Mutations in a nanobody designed against an Actinomycetes TfoX family protein

The target is a TfoX family protein from Actinomycetes, possibly a single domain of it: MAFDEELAARVRDAVEVRAGGPADEKKMFGGLVFLVNTHMAVGLHHGGGLIMTVGAGGEAAALEHGAVPMERSGWVTVPDEAVADDDALAWWVDTGVAAARARPAKNPRARSVRSGTRP

The starting nanobody, numbered sequentially rather than by an antibody scheme: QVQLVESGGGPVEAGGSLRLSCAASGRTDSIYLMAWFRQAPGKEREFLSVLRWSTGKTSIADSVKGRFTMSRDPAKITVYLQMNGLKPEDTAVYYCAARLKLGRSRSGGYRYSIDWGQGTQVTVSS

Predicted starting complex, target first:
Amino acid sequence: MAFDEELAARVRDAVEVRAGGPADEKKMFGGLVFLVNTHMAVGLHHGGGLIMTVGAGGEAAALEHGAVPMERSGWVTVPDEAVADDDALAWWVDTGVAAARARPAKNPRARSVRSGTRP
Amino acid sequence: QVQLVESGGGPVEAGGSLRLSCAASGRTDSIYLMAWFRQAPGKEREFLSVLRWSTGKTSIADSVKGRFTMSRDPAKITVYLQMNGLKPEDTAVYYCAARLKLGRSRSGGYRYSIDWGQGTQVTVSS
Repeated sequence: MAFDEELAARVRDAVEVRAGGPADEKKMFGGLVFLVNTHMAVGLHHGGGLIMTVGAGGEAAALEHGAVPMERSGWVTVPDEAVADDDALAWWVDTGVAAARARPAKNPRARSVRSGTRP
Repeated sequence: QVQLVESGGGPVEAGGSLRLSCAASGRTDSIYLMAWFRQAPGKEREFLSVLRWSTGKTSIADSVKGRFTMSRDPAKITVYLQMNGLKPEDTAVYYCAARLKLGRSRSGGYRYSIDWGQGTQVTVSS
């Protein structure tokens, strides 16, 4: 089945407050992804819970707030019960939005204006 | 609350192995997850592995997969970190953590708390 629609509505509201306006959404594989600065800020997984990056080194704080670190550095899952309270949800959305904002925006391949070579 | 005591750290030559232990005591019947982290000087605390207590199932960070393995002894309420092929960059204080599952929130979720051990120093010489 699809993602939890009530959780999605709560996340949407929280992301909009933190992003200063509606964020882009993408439905993917039965889940929903909120994009900020071209990156996934918060994802809802099919079957419940959230997926997000907390940035390298953020896993310890994430664990303290109920998340489970993933094998990929800086990524966590947040079970439904860890975001049942609105304050907890807000904290997680703040975390995911801040992490997405800290990353360089993904650029389409530049056609004319780049200087320097990238690896 | 649980008390966590890490042991098994110390100096080791590059290429060597160590097994760290973390024994839990206190309100151990509420333990939900146990985890290993490490912190090198001037760096953030780095996630290494996590174990779900009820099943013993583990997950390990990509950076140490193939070299580090987490396990448990449920009778001793102890988790282990087996570290093989040690490198100088593995030099750090290694920390054990326990996530406890507390009561439920109004919305049917759970509240959590976490306890940390004091850490054990691992120093890998070249």

All structures and binding outcomes here are computed predictions, untested by experiment.

1. With Arg99 to Lys, this binder is predicted to grip the target far worse. In the starting design, Arg99 of the CDR3 loop rests against target Leu63 and Gly66, whereas the variant has no reliable bound position. Lysine keeps the positive charge but lacks arginine's flat, hydrogen-bonding guanidinium group, which suggests that charge alone is not enough here.

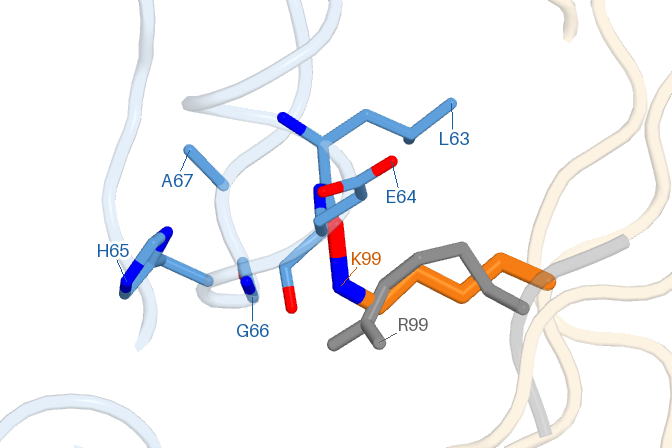
Binder Arg99 to Lys beside target Leu63, Gly66 and Ala67, with the old side chain gray, the new one orange and target residues blue. Only one of the repeated predictions is pictured each time, with dashes for its possible hydrogen bonds; the text follows the consensus of the predictions, so the two can differ.

2. Put simply, Arg99 to Asp with Tyr112 to Trp makes the modelled binder stick far less tightly. In the parent, still the starting design, CDR3 Tyr112 lies against target Gly66, Glu81 and Ala82 and hydrogen-bonds to Glu81. The variant cannot be placed with confidence. An acid near this acidic surface and a larger ring are both plausible causes, and the pair does not separate them.

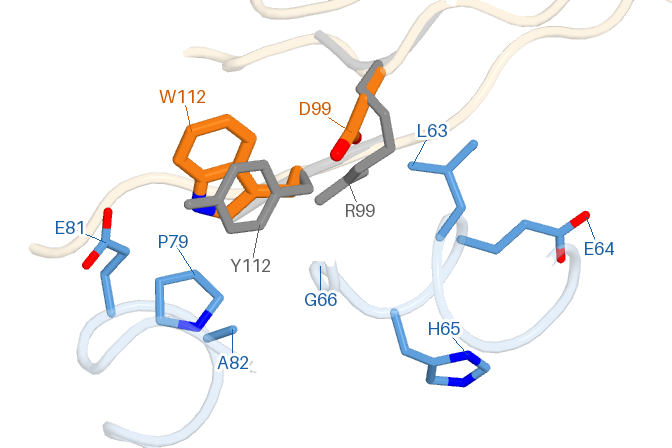
Arg99 to Asp and Tyr112 to Trp, overlaid on the parent's pose near target Leu63, Gly66, Glu81 and Ala82.

3. Summary for Ser59 to Asn with Ala97 to Phe: a large predicted setback. In the parent, CDR2 Ser59 only grazes target Glu71, and CDR3 Ala97 just reaches target Leu63. No convincing complex emerges once both are enlarged. A phenyl ring may crowd the packing around Leu63, although the asparagine could also be responsible.

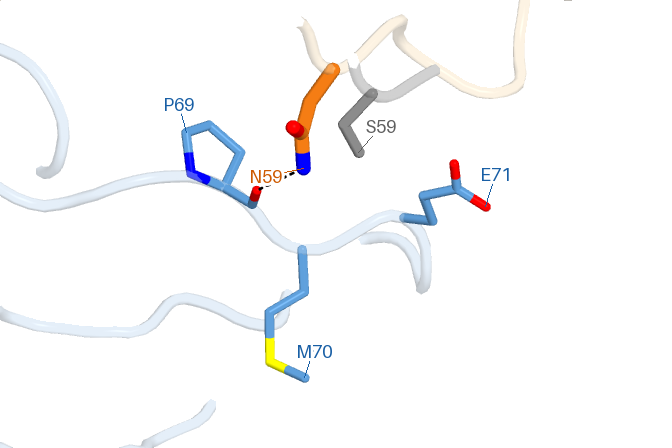
Ser59 to Asn beside target Pro69, Met70 and Glu71.

4. With Ser113 to Ala and Ile114 to Val, both in CDR3, this binder is expected to grip the target better. Position 113 makes no lasting contact before or after, and Val114 keeps isoleucine's packing against target Leu63 and Glu64. The changes appear next door: binder Arg111 gains a salt bridge to target Glu64, and binder Tyr112 gains a backbone-to-backbone hydrogen bond with Glu64 and packing against target His65. Binder Tyr110 leaves target Glu81. The smaller side chains may let the loop settle differently, though neither can be credited alone. This variant becomes the parent.

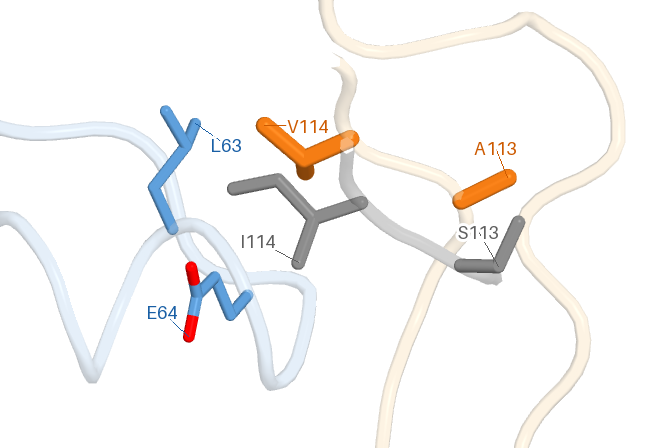
Ser113 to Ala and Ile114 to Val with target Leu63 and Glu64.

5. Put simply, Gly109 to Arg leaves the binder sticking about as before in the prediction. Neither residue holds a stable contact with the target from this CDR3 position, so the added charge apparently finds no partner. The parent keeps Gly109.

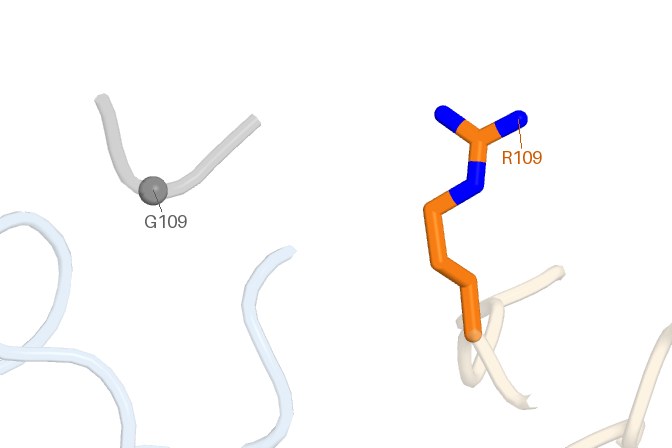
Gly109 to Arg, with the parent overlaid on the variant's pose and no target residue near enough to draw.

6. Summary for Arg99 to Phe: a large setback in computed binding. The parent's Arg99 packs against target Leu63 and Gly66 and hydrogen-bonds to the backbone of target Gly66 and Ala67. With phenylalanine, no dependable binding arrangement is found. A rigid, nonpolar ring probably fits poorly against these polar backbone groups.

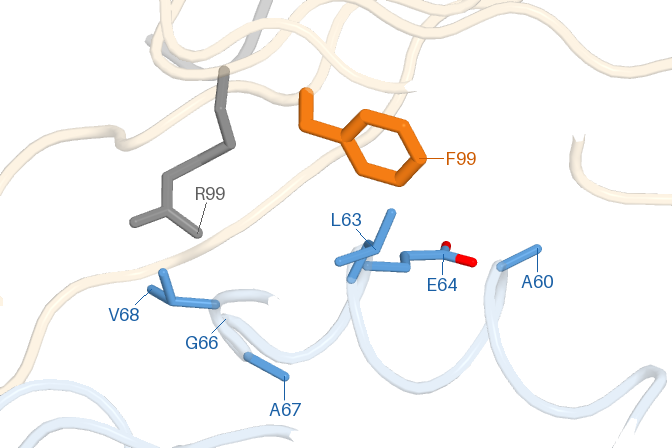
Arg99 to Phe among target Leu63, Gly66, Ala67 and Val68.

7. With Val114 to Phe, the predicted grip is far worse. The parent's valine sits against Leu63 and Glu64 on a target helix, while the variant's placement is uncertain. Both side chains are hydrophobic, so the likely problem is shape, with too little room for an aromatic ring against the helix.

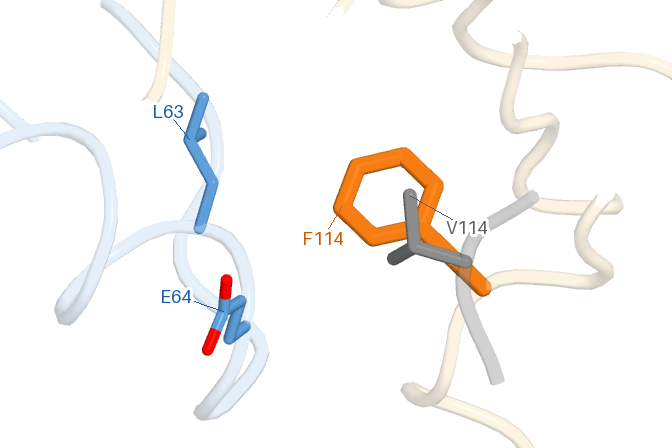
Val114 to Phe next to target Leu63 and Glu64.

8. Put simply, Leu33 to Glu with Ser59 to Asn is predicted to make the binder stick far less tightly. CDR1 Leu33 packs against target Val68, but glutamate only brushes Val68 and Leu63. Binder Asn59 and Arg99 gain hydrogen bonds to the target backbone at Pro69 and Leu63, respectively, and binder Ser107 and Tyr110 meet target Asp85 and Glu81. Meanwhile, the links from binder Arg111 and Tyr112 to target Glu64 and His65 disappear. A charge beside hydrophobic residues may cost more than the new contacts return, though Asn59, never tested alone, is also suspect.

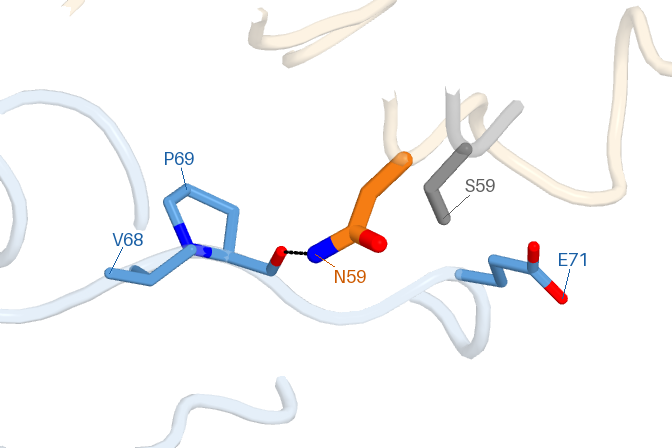
Ser59 to Asn near target Val68, Pro69 and Glu71.

9. Summary for Leu33 to Tyr with Tyr112 to Asn: a predicted setback. Binder Tyr33 still rests on target Val68. Asn112, however, hardly reaches target Glu64, giving up tyrosine's backbone hydrogen bond there and its packing against target His65, Gly66 and Ala82. Binder Glu44, Arg99 and Arg111 also lose their respective links to target Gly57, Ala67 and Glu64. Such scattered losses suggest a shift in seating, which either mutation could cause.

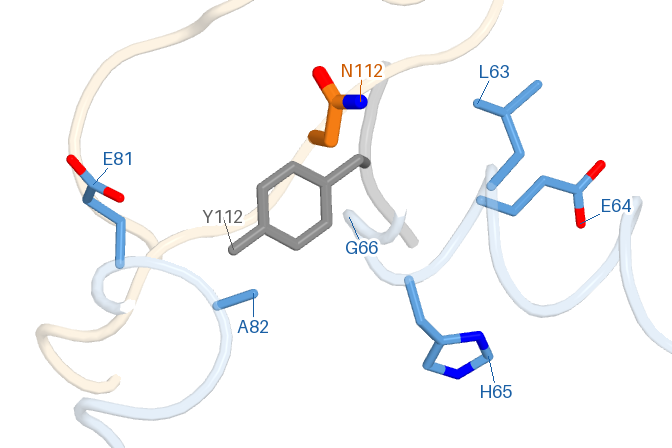
Tyr112 to Asn beside target Glu64, His65, Gly66 and Ala82.

10. With Tyr112 to Arg, the modelled binder grips the target about the same. Tyrosine's contacts with target Glu64, His65, Gly66 and Ala82 vanish, and arginine forms no persistent replacements. The contacts do not explain why this costs so little, but the ring appears dispensable. The parent is unchanged.

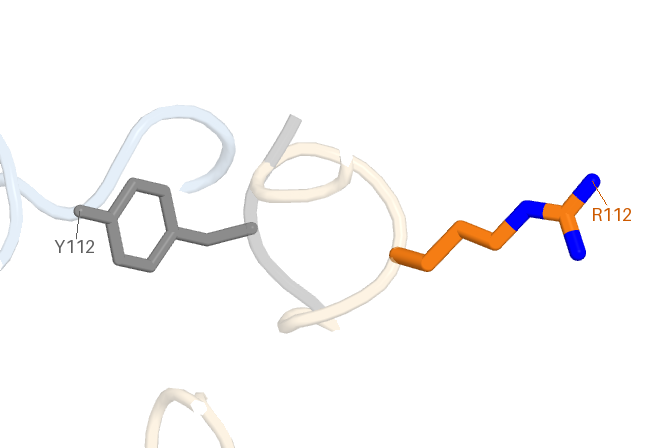
Tyr112 to Arg, with the parent superimposed on the variant's pose and no target residue within drawing range.

11. Put simply, Gly108 to Arg with Tyr112 to Leu leaves predicted binding much as before. In CDR3, Arg108 lightly touches target Asp85, where glycine has no regular contact. Leu112 retains only the packing against target Gly66, and binder Arg111 loses its salt bridge to target Glu64. That bridge therefore seems inessential too. Neither mutation is carried forward.

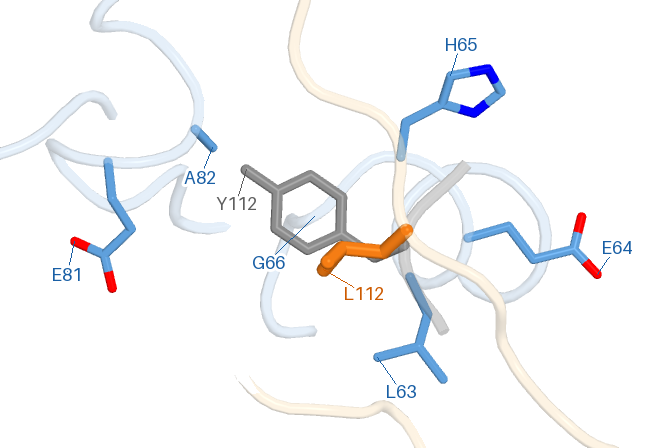
Tyr112 to Leu with target Glu64, His65, Gly66 and Ala82.

12. Summary for Lys101 to Ile with Ser105 to Thr: a predicted improvement. Neither CDR3 position engages the target consistently in the parent, and Ile101 still does not. Binder Thr105 and Ser107 now each pack against and hydrogen-bond to target Asp85, and binder Tyr110 pairs its backbone with that of target Glu81. In exchange, binder Arg111 and Tyr112 release target Glu64 and His65. Hydroxyls suit a carboxylate, but serine has one too, so the gain may come from a loop shape favored by either new branched side chain. This variant becomes the parent.

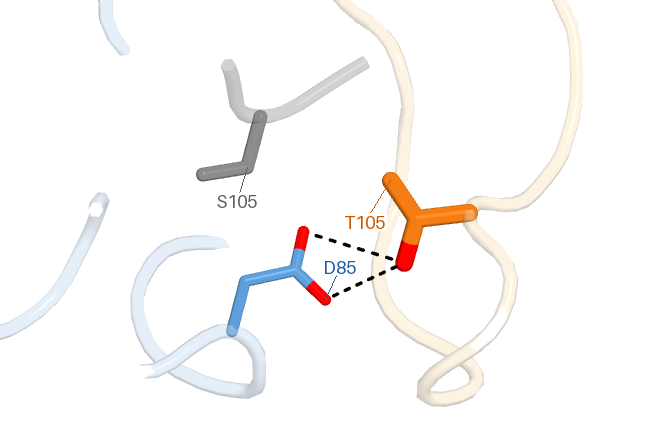
Ser105 to Thr beside target Asp85, with the parent overlaid on the variant's pose.

13. With Val114 to Asn, this binder is predicted to grip the target far worse. Valine covers target Leu63 and Glu64 in the parent, and the variant yields no trustworthy complex. Asparagine is close in size but polar, so its amide is probably a poor partner for leucine. Taken with the phenylalanine variant, this suggests that position 114 needs both modest size and hydrophobicity.

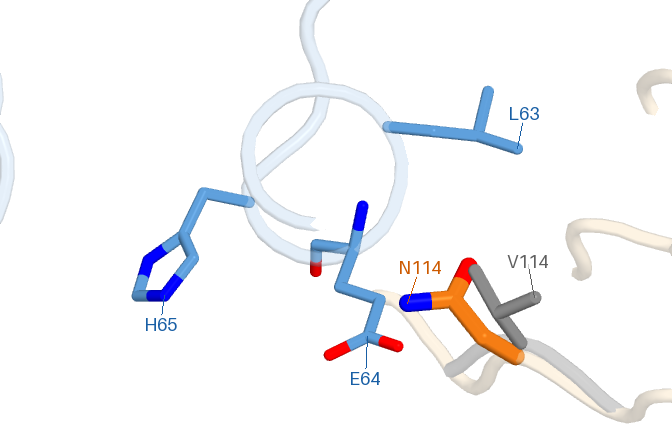
Val114 to Asn, superimposed on the parent's pose beside target Leu63, Glu64 and His65.

14. Put simply, Gly109 to Arg with Tyr110 to Ala leaves the computed binding about as tight as before. The parent's Gly109 skims target Glu81 and Ala84, whereas Arg109 lies against target Ala82, Asp85 and Ala88 and forms a salt bridge with Asp85. Ala110 preserves the packing and backbone hydrogen bond at Glu81, which evidently need no ring. Binder Tyr112 gains packing with target His65, while binder Ser107 loses its packing with Asp85. Gains and losses may cancel, and the parent stays.

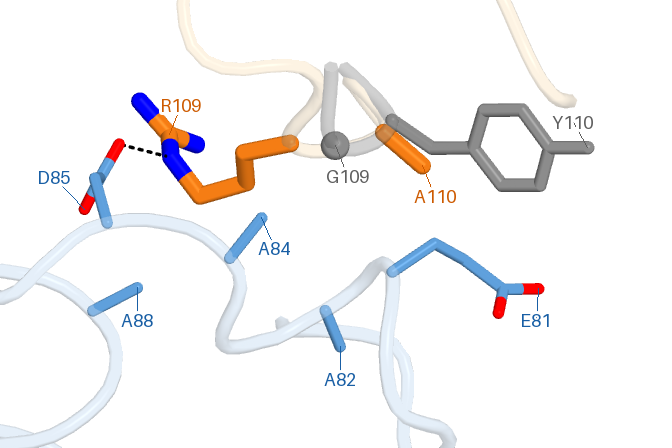
Gly109 to Arg and Tyr110 to Ala with target Glu81, Ala82, Ala84, Asp85 and Ala88.

15. Summary for Arg99 to Gln: an improvement in predicted binding. Glutamine keeps the packing against target Leu63 and Gly66 and the hydrogen bonds to the backbone of target Leu63 and Ala67, dropping the one to Gly66. Binder Leu33 also gains packing against target Val68. Positive charge is thus apparently unnecessary, and a shorter, neutral amide may serve this backbone while letting neighboring residues sit closer. Gln99 joins the parent.

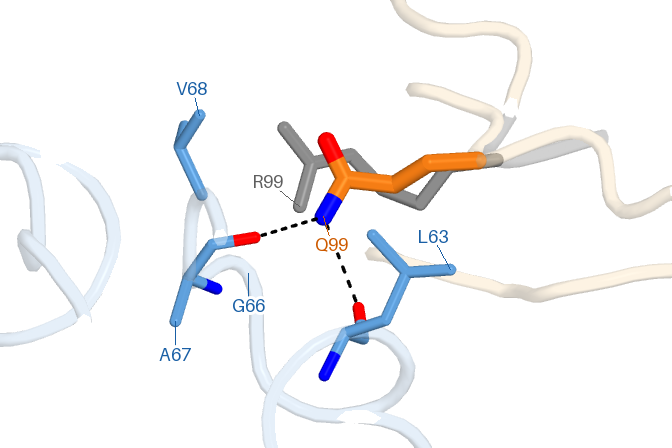
Arg99 to Gln beside target Leu63, Gly66, Ala67 and Val68.

16. With Gln99 to Ser and Tyr112 to Phe, the expected grip is about the same. Phe112 meets target His65, Gly66 and Ala82 just as tyrosine does in this parent. Ser99 keeps only the packing against target Leu63. The contacts offer no clear compensation for its lost hydrogen bonds, which suggests they are not indispensable in this setting. Neither mutation is kept.

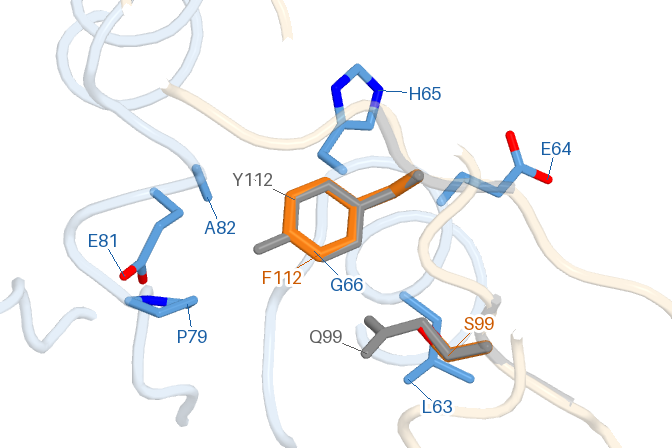
Gln99 to Ser and Tyr112 to Phe near target Leu63, His65, Gly66 and Ala82.

17. Put simply, Gly108 to Met leaves the modelled binder sticking much as before. Glycine has a glancing contact with target Ala84, and methionine only brushes target Glu81 and Ala84. The position seems too peripheral for a larger side chain to bury much surface, and the parent keeps glycine.

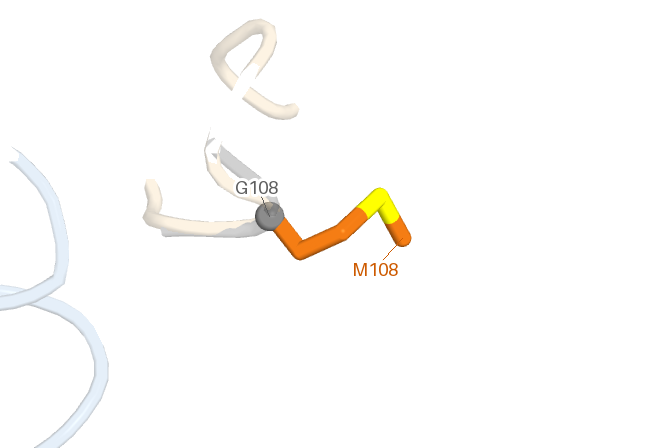
Gly108 to Met, with no target residue close enough to be shown.

The best design overall is variant 15, predicted to bind far better than the start. It carries Arg99 to Gln, Lys101 to Ile, Ser105 to Thr, Ser113 to Ala and Ile114 to Val, all in CDR3: QVQLVESGGGPVEAGGSLRLSCAASGRTDSIYLMAWFRQAPGKEREFLSVLRWSTGKTSIADSVKGRFTMSRDPAKITVYLQMNGLKPEDTAVYYCAAQLILGRTRSGGYRYAVDWGQGTQVTVSS

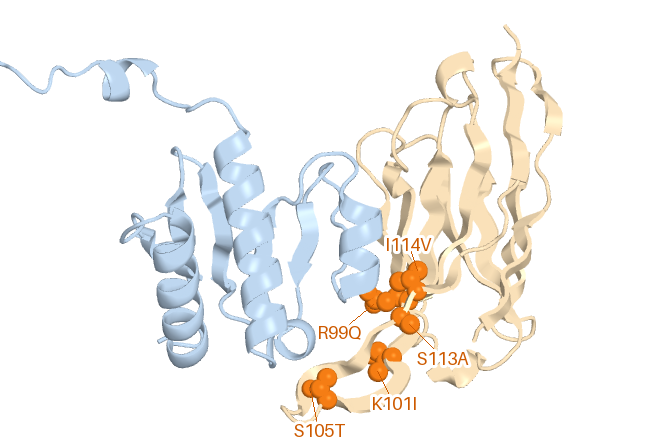
The whole final complex, with the target pale blue, the binder pale orange and side chains that differ from the start as orange spheres.

The predictions favor a binder that fits closely around target Leu63 and the loop that follows its helix. Binder position 114 does best with a compact aliphatic side chain such as valine. Position 99 favors glutamine, which hydrogen-bonds to the target backbone at Leu63 and Ala67, although arginine is workable and serine is tolerated alongside Phe112. Leucine at binder position 33 covers target Val68. Further along, the favored arrangement offers Thr105 and Ser107 as hydrogen-bond partners to target Asp85, and the backbone of position 110 to target Glu81. Ile101 is best kept with Thr105, and Ala113 with Val114, since their benefits are seen only in pairs.

The framework supplies the rest of the modelled interface, though no variant tests it. Binder Phe37, Phe47 and Trp116 together cover target Glu59, Ala60, Leu63 and Pro69, and binder Glu44 meets target Gly57. Target Glu71 forms a salt bridge with binder Lys65 and a backbone hydrogen bond with binder Asp62, despite the latter's like charge.

The predictions argue against lysine or phenylalanine at binder position 99 and phenylalanine or asparagine at 114. Asp99 with Trp112, Asn59 with either Phe97 or Glu33, and Tyr33 with Asn112 are disfavored as combinations. Positions 108, 109, 110 and 112 accept several substitutions, but adding arginine at 108, 109 or 112 brings no clear predicted gain, even against this acidic surface.